Researcher: The target is lipoprotein Spr from Sphingobacteriaceae: MLKSVLLIALLCLGLKGWAQEKTPFAPVDQKDMKKVLQLAEQDSLSRKYFTHLLGVPVNFNANLKLYDFIQEWMGTPYRFGGDSKGGIDCSRFVNRAYEFVYDSVLGGKTSRGIYKELTEIVSTDELKEGDFVFFKIGRRYISHIGIYLGDNKFVHASRSEGVTISDLNEPYWKRYFYKAGRLIGQYF

The starting minibinder is: SLLKFQLQVLKYRYTPENREFVAKVISNAIANEVGVVLDREEGFRLVPRIMRIYRPQLYSREQFLRLVRRAFREGAGVVDEEKIEKFVSLVYD

A model of the two together, with the target as the first chain:
Amino acid sequence: MLKSVLLIALLCLGLKGWAQEKTPFAPVDQKDMKKVLQLAEQDSLSRKYFTHLLGVPVNFNANLKLYDFIQEWMGTPYRFGGDSKGGIDCSRFVNRAYEFVYDSVLGGKTSRGIYKELTEIVSTDELKEGDFVFFKIGRRYISHIGIYLGDNKFVHASRSEGVTISDLNEPYWKRYFYKAGRLIGQYF
Amino acid sequence: SLLKFQLQVLKYRYTPENREFVAKVISNAIANEVGVVLDREEGFRLVPRIMRIYRPQLYSREQFLRLVRRAFREGAGVVDEEKIEKFVSLVYD
């Protein structure tokens, strides 16, 4: 009687455990690895393409989804409060970029709202791709924002040029530069 | 590491049409290099969580470690800190 009860309990535990319908992934094969390598080659080609198209070096570790976004929006004219291909303002451009590239919703915040509510201050020598660059253009408050690309380049919706890439070391941008920042709690 | 290479190539390719391929490749790499074996349900939960957070340029190592710990806990129920640290060292360092 005791051995029979123990055997039944072991069978119930064992059979129920093994009857879990867990489906493993198949092992990775040579075809899978060739596909990964083909995608890596596409990324290398895309970096060369964007470097040529945009006239700026594209970082080896660059987020190519960001460059897809830049290419799509490049040259879009500036419009105060604009949020379309017909015209876009600086903070709306950054909001759209973050949603598309990083799956991060900035809540439609202005450059000041992003700075005040969403940003951890970053020193300029620690800037990374995706960091915010903030400017006070002729004002005592933050009035402009862009996204840092590396190598002192940033992308933004410029009042004079629309969506373009500019250089932090150019006298105009250097003069009005305020702070760099990083999104707090993108996950956090 | 092979895991880091595959993550760098695939991090922005978790789309409806690539979902099975990406989950397969990354789940196998995690099993082989980290020692966390995933069934398909666990892979489909964990891998998109990893893809969402694998932007190491946006995080300190400590912030990334917390994100990874949460992703593993929520995706696969893994709380073994040694394996969490191993994952982070392979893909961040």

Modeller: Every structure and effect here is a prediction, and none rests on measured binding.

Researcher: What do V37L, Q57A and R66Y do to the binder?

Modeller: Val37 and Arg66 have no lasting contact with the target, and Gln57 only grazes its Tyr102, Lys128, Glu129 and Arg182. Predicted binding is essentially unchanged, so the starting design stays. Leu37 adds a backbone hydrogen bond to the target's Lys22, with no evident benefit.

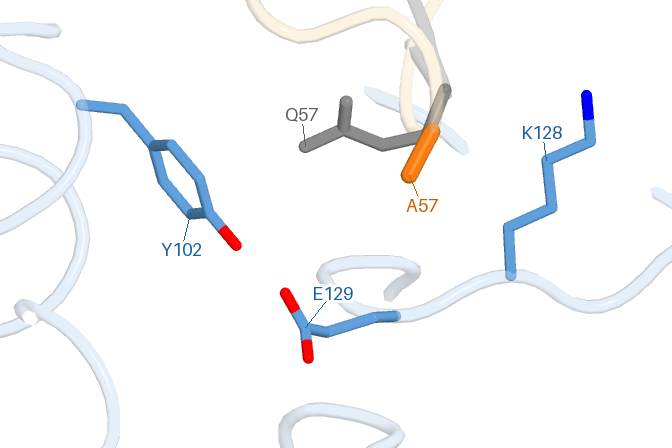
Q57A near Tyr102, Lys128 and Glu129, with the old side chain gray, the new one orange and target residues blue. Throughout, dashed lines are the polar contacts of just the one model drawn; the text follows the consensus of the predictions, so the two can differ.

Researcher: How about Y12Q with R70P?

Modeller: Tyr12 hydrogen-bonds to the target's Asn63 and rests against Lys65, while Arg70 is outside the interface. There is no clear predicted gain or loss, and neither is kept. Gln12 lies against the target's Leu64 instead, suggesting the ring is dispensable.

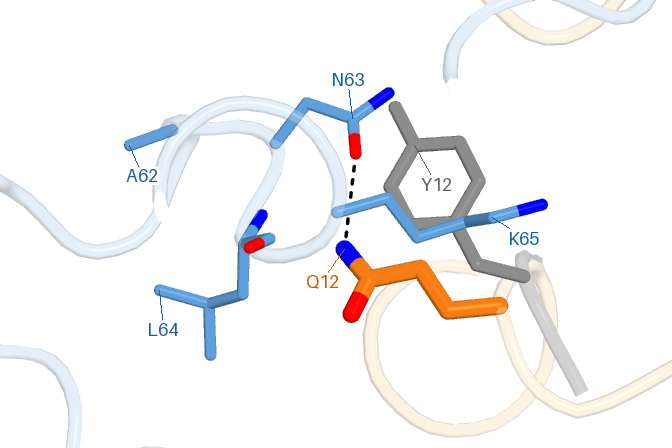
Y12Q beside target residues Ala62 to Lys65.

Researcher: And K24V, F44R and R66H?

Modeller: Lys24 forms a salt bridge with the target's Asp32 and a hydrogen bond to the Pro27 backbone. It and Phe44 both touch the target's Phe25; Arg66 makes no contact. This mutant is predicted to destabilize the complex greatly and is dropped. No reliable binding arrangement emerges. Losing the salt bridge or the aromatic packing could explain that, but neither is isolated.

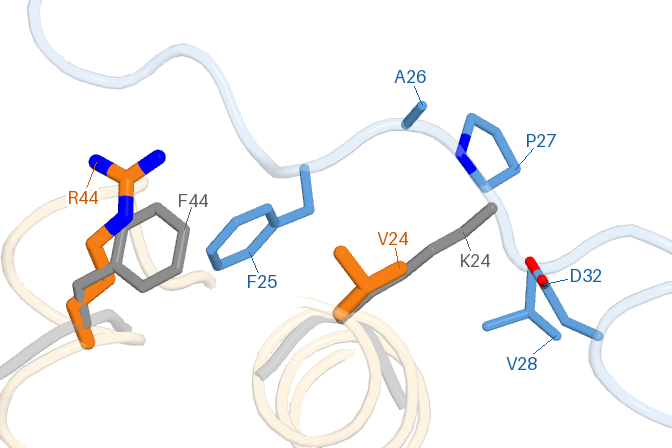
K24V and F44R with the target's Phe25 to Val28 and Asp32.

Researcher: What about F21L and R66K?

Modeller: Phe21, in the binder's second helix, lies against the target's Asp32, Lys35 and Val36; Arg66 is off the interface. Predicted binding holds about level, so the start remains the best design so far. The smaller Leu21 misses Val36, though new contacts with the target's Pro24 and Phe25 may compensate.

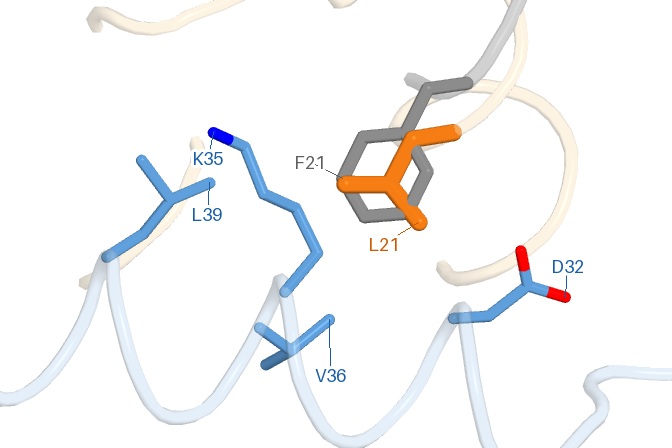
F21L beside the target's Asp32, Lys35, Val36 and Leu39.

Researcher: What happens with P56R and Q57A?

Modeller: In this binder loop, Pro56 has no regular partner and Gln57 only glancing ones. The pair gives a predicted gain and is carried forward. Arg56 brushes the target's Tyr102 and Ser104, while the binder's Phe5 and Gln8 engage the target's Phe60. Q57A appeared earlier without benefit, so removing the rigid proline may be what lets the binder settle differently.

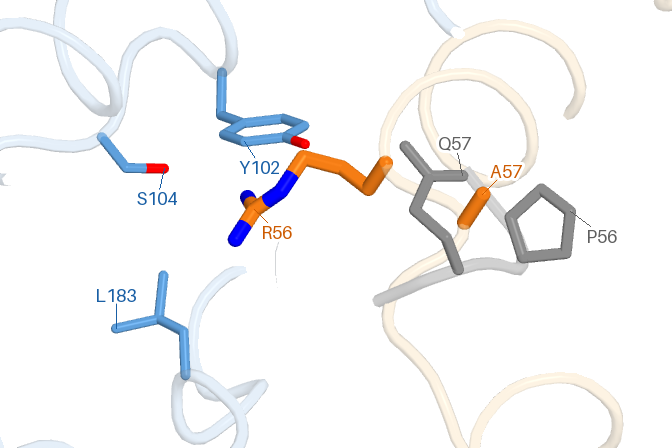
P56R and Q57A near the target's Tyr102, Ser104 and Leu183, with the old binder laid onto the new pose.

Researcher: How do Q8R, R13K and E20K fare?

Modeller: Gln8 hydrogen-bonds to the target's Phe60 backbone, Arg13 pairs with its Asp43, and Glu20 skims its Phe25. Predicted binding is weaker, and the mutant is set aside. Lys13 loses the salt bridge. Arg8 takes over Asp43 but gives up its hydrogen bond and approaches the target's Arg47, where like charges probably repel.

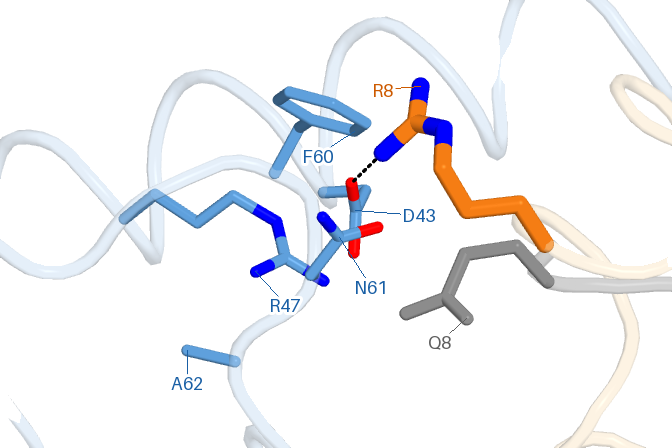
Q8R among the target's Asp43, Arg47 and Phe60 to Ala62.

Researcher: What of Y12N, N32D and V37L?

Modeller: Only Tyr12 contacts the target, hydrogen-bonding to Asn63. Together they are predicted to stabilize the complex, and all are kept. Asn12 preserves that bond and touches the target's Lys65, while the binder's Arg55 gains a backbone hydrogen bond to Asn63. A compact amide may suit this loop, although Asp32 and Leu37 could help indirectly.

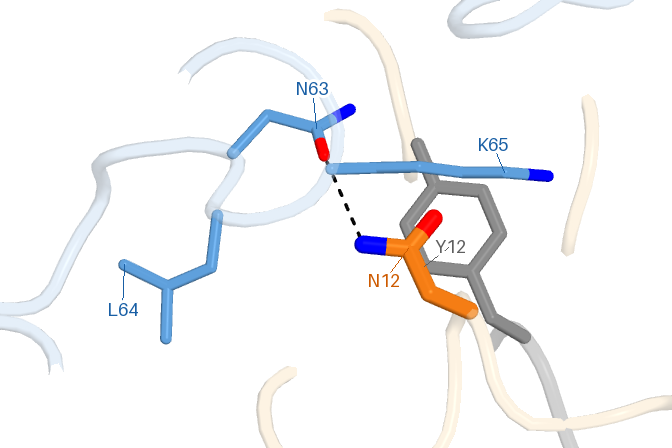
Y12N beside the target's Asn63, Leu64 and Lys65.

Researcher: And F5Y with L38K?

Modeller: Phe5, in the first helix, sits against the target's hydrophobic Leu37, Ala40 and Phe60; Leu38 grazes its Pro24 and Phe25. The prediction hardly moves, and neither is adopted. Tyr5 retains only Phe60, and the binder's Arg40 loses a backbone hydrogen bond to the target's Thr23. The contacts don't explain why this costs so little.

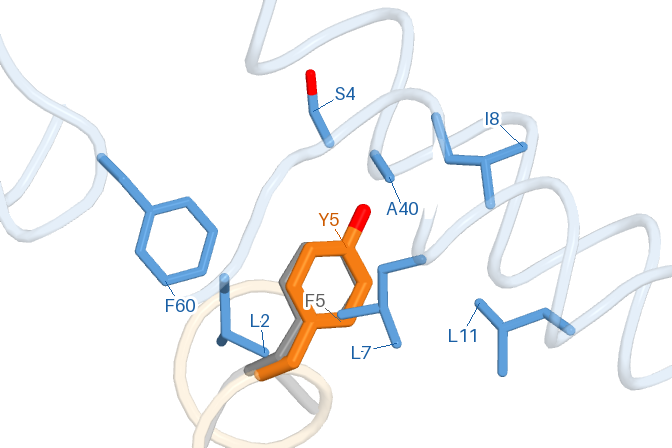
F5Y with target residues including Leu7, Leu11, Ala40 and Phe60, the old binder laid onto the new pose.

Researcher: What do N12A and L37F do?

Modeller: Asn12 holds the target's Asn63 and Lys65, whereas Leu37 has no stable partner. The result is a predicted loss, so both are discarded. Ala12 reaches neither residue, Phe37 adds no contact, and the binder's Arg55 comes close to the like-charged Lys65. Removing the polar side chain is the likelier cause.

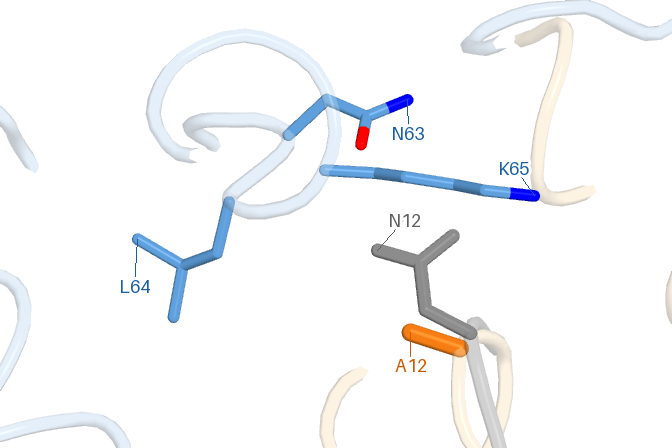
N12A beside the target's Asn63, Leu64 and Lys65.

Researcher: How about Q8N and L58A?

Modeller: Gln8 hydrogen-bonds to the backbone of the target's Phe60 and Ala62. Leu58 touches its Gly130, Arg182 and Phe188. Predicted binding is stronger, making this the best design so far. Asn8 hydrogen-bonds to the target's Asn61, and Ala58 keeps only Arg182. The binder's Tyr59 and Tyr92 gain hydrogen bonds to the target's Lys128, perhaps because the smaller side chains permit a closer fit.

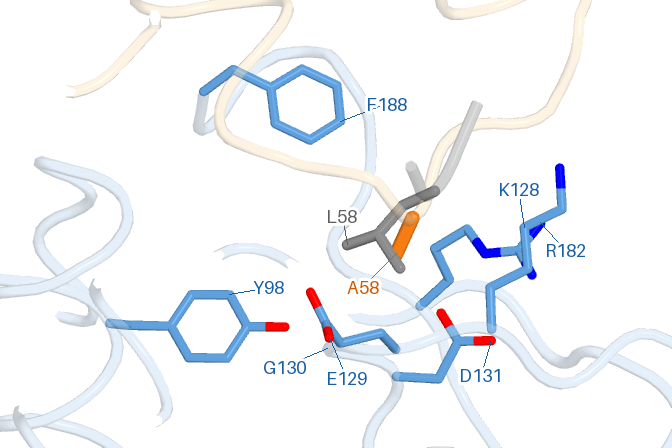
L58A with target residues including Lys128, Gly130, Arg182 and Phe188.

Researcher: What about L38I, R52K and R66Y?

Modeller: Arg52, in the third helix, hydrogen-bonds to the target's Asp103 backbone and touches Phe188. Leu38 is peripheral and Arg66 makes no contact. This brings a predicted gain, and all three carry forward. Lys52 lies against Asp103 and Phe188, and the binder's Arg56 now hydrogen-bonds to the target's Leu183 backbone. Asn8 switches its bond to the Phe60 backbone. The contacts single out no one cause.

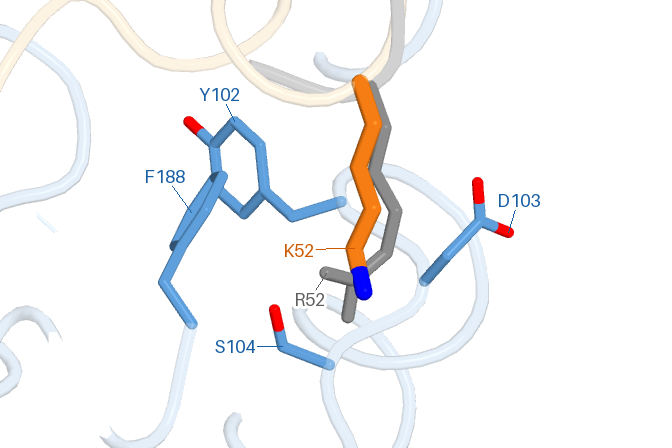
R52K beside the target's Tyr102, Asp103, Ser104 and Phe188.

Researcher: And N12D with D39E?

Modeller: Asn12 hydrogen-bonds to the target's Asn63, and the loop residue Asp39 touches its Lys22 and Thr23. Predicted binding is much weaker; the pair is rejected. Asp12 stays by Lys65 but loses the hydrogen bond, possibly because a carboxylate cannot donate one. Glu39 loses Thr23, and the binder's Tyr59 releases the target's Lys128, so either substitution could be responsible.

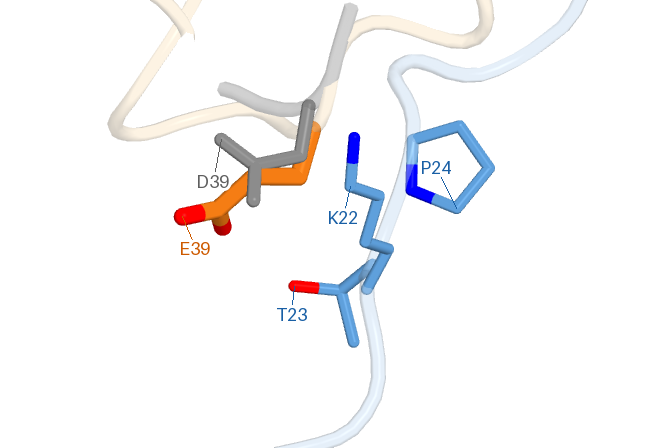
D39E beside the target's Lys22, Thr23 and Pro24.

Researcher: How do N8Q, K11F and F21L fare?

Modeller: On the target, Asn8 holds the Phe60 backbone, Lys11 touches Asn63, and Phe21 covers Asp32, Lys35 and Val36. The mutant is predicted to destabilize the complex and is not kept. Gln8 regains its bond to Ala62 and Phe11 still meets Asn63, but Leu21 misses Val36, and hydrogen bonds to the target's Lys35 and Lys128 disappear. F21L was tolerated earlier, which points tentatively to the first-helix substitutions.

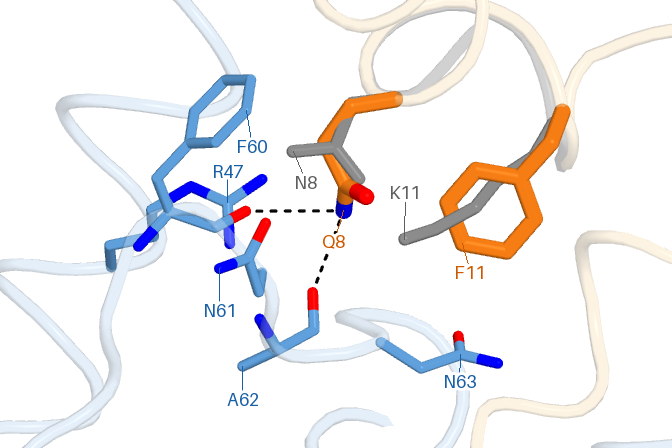
N8Q and K11F near the target's Arg47 and Phe60 to Asn63.

Researcher: What happens with V9R, N12K and R40Q?

Modeller: Val9 nestles against the target's Leu39 and Ala40, and Asn12 bonds to Asn63. Arg40 touches its Phe25 and makes a backbone hydrogen bond with Thr23. The predicted loss is large, and the design stays as it was. With no dependable pose, reasons are guesses: Arg9 puts charge on a hydrophobic patch, and Lys12 might repel the target's Lys65.

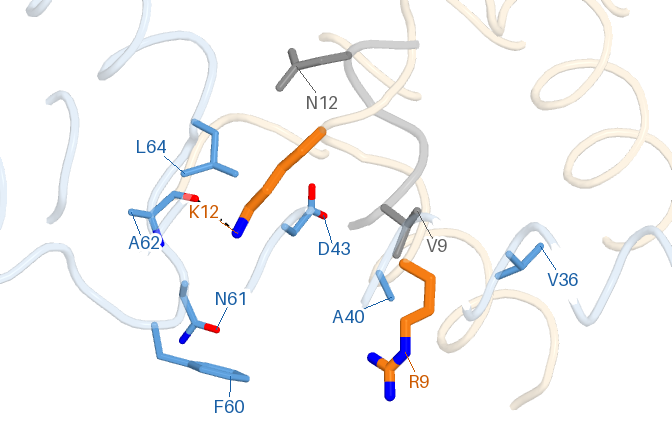
V9R and N12K with target residues including Val36, Ala40, Asp43 and Leu64.

Researcher: What of E20R and A23G?

Modeller: Both sit in the second helix by the target's Phe25, which Ala23 presses against and Glu20 only skims. Predicted binding is weaker, so neither stays. Arg20 and Gly23 merely graze the ring. Glycine removes a packing methyl group and tends to loosen helices, a plausible explanation.

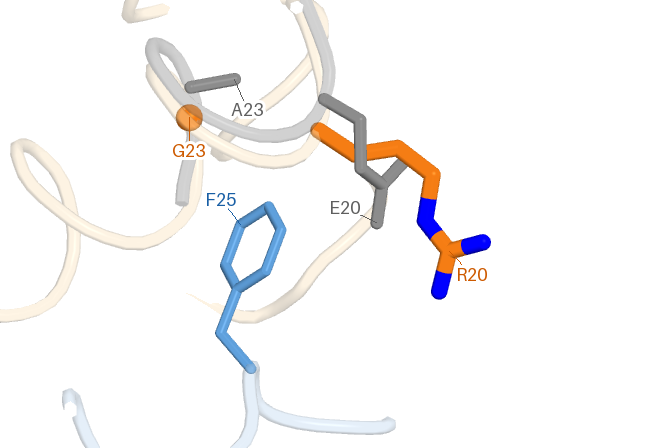
E20R and A23G beside the target's Phe25.

Researcher: And F5Y, N18I and D39L?

Modeller: On the target, Phe5 contacts Leu37, Ala40 and Phe60, Asn18 hydrogen-bonds to Lys35, and Asp39 touches Lys22 and Thr23. These are predicted to destabilize the complex severely and are dropped. The binder finds no convincing placement. Since F5Y was tolerated before, replacing polar residues beside the target's lysines with hydrophobic ones looks more suspect.

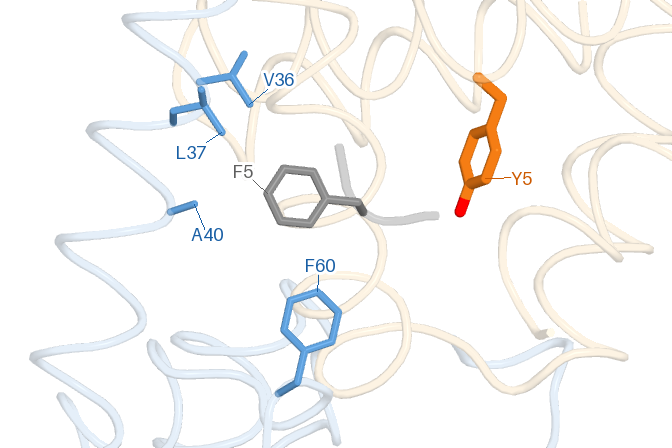
F5Y near the target's Val36, Leu37, Ala40 and Phe60, with the mutant laid onto the earlier design's pose.

Researcher: Which design comes out best overall?

Modeller: The one combining Q8N, Y12N, N32D, V37L, L38I, R52K, P56R, Q57A, L58A and R66Y. Its predicted binding is far stronger than the start's, with a confidently modelled interface: SLLKFQLNVLKNRYTPENREFVAKVISNAIADEVGVLIDREEGFRLVPRIMKIYRRAAYSREQFLYLVRRAFREGAGVVDEEKIEKFVSLVYD

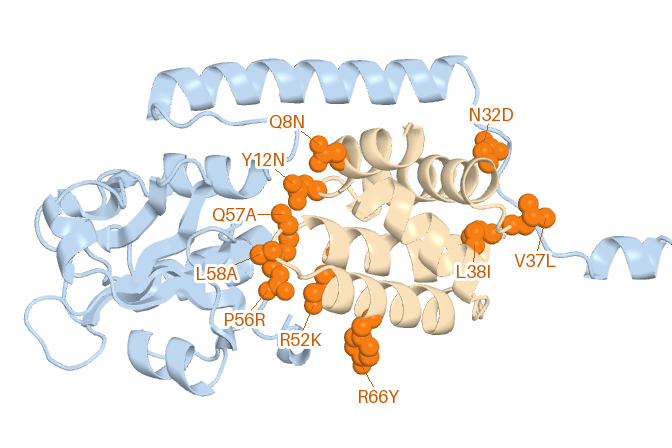
The final complex, target pale blue and binder pale orange, with side chains that differ from the start as orange spheres.

Researcher: So what does this target want from a binder?

Modeller: The predictions favor hydrophobic Phe5, Val9, Phe21 and Val25 against the target's helix from Val36 to Ala40, with Ala23 and Phe44 around its Phe25. Short, neutral amides at binder positions 8 and 12 suit the target's Phe60 to Asn63 loop. Positive Arg13, Lys24 and Arg55 pair with the target's Asp43, Asp32 and Asp103. Arg56 and a small residue at 58 suit the surface around the target's Arg182 and Leu183.

They disfavor charge or alanine at binder position 12, arginine at 8 or 9, glycine at 23, and replacing Asn18, Asp39, Lys24 or Phe44. These substitutions all came in combinations, so their individual effects remain inferences.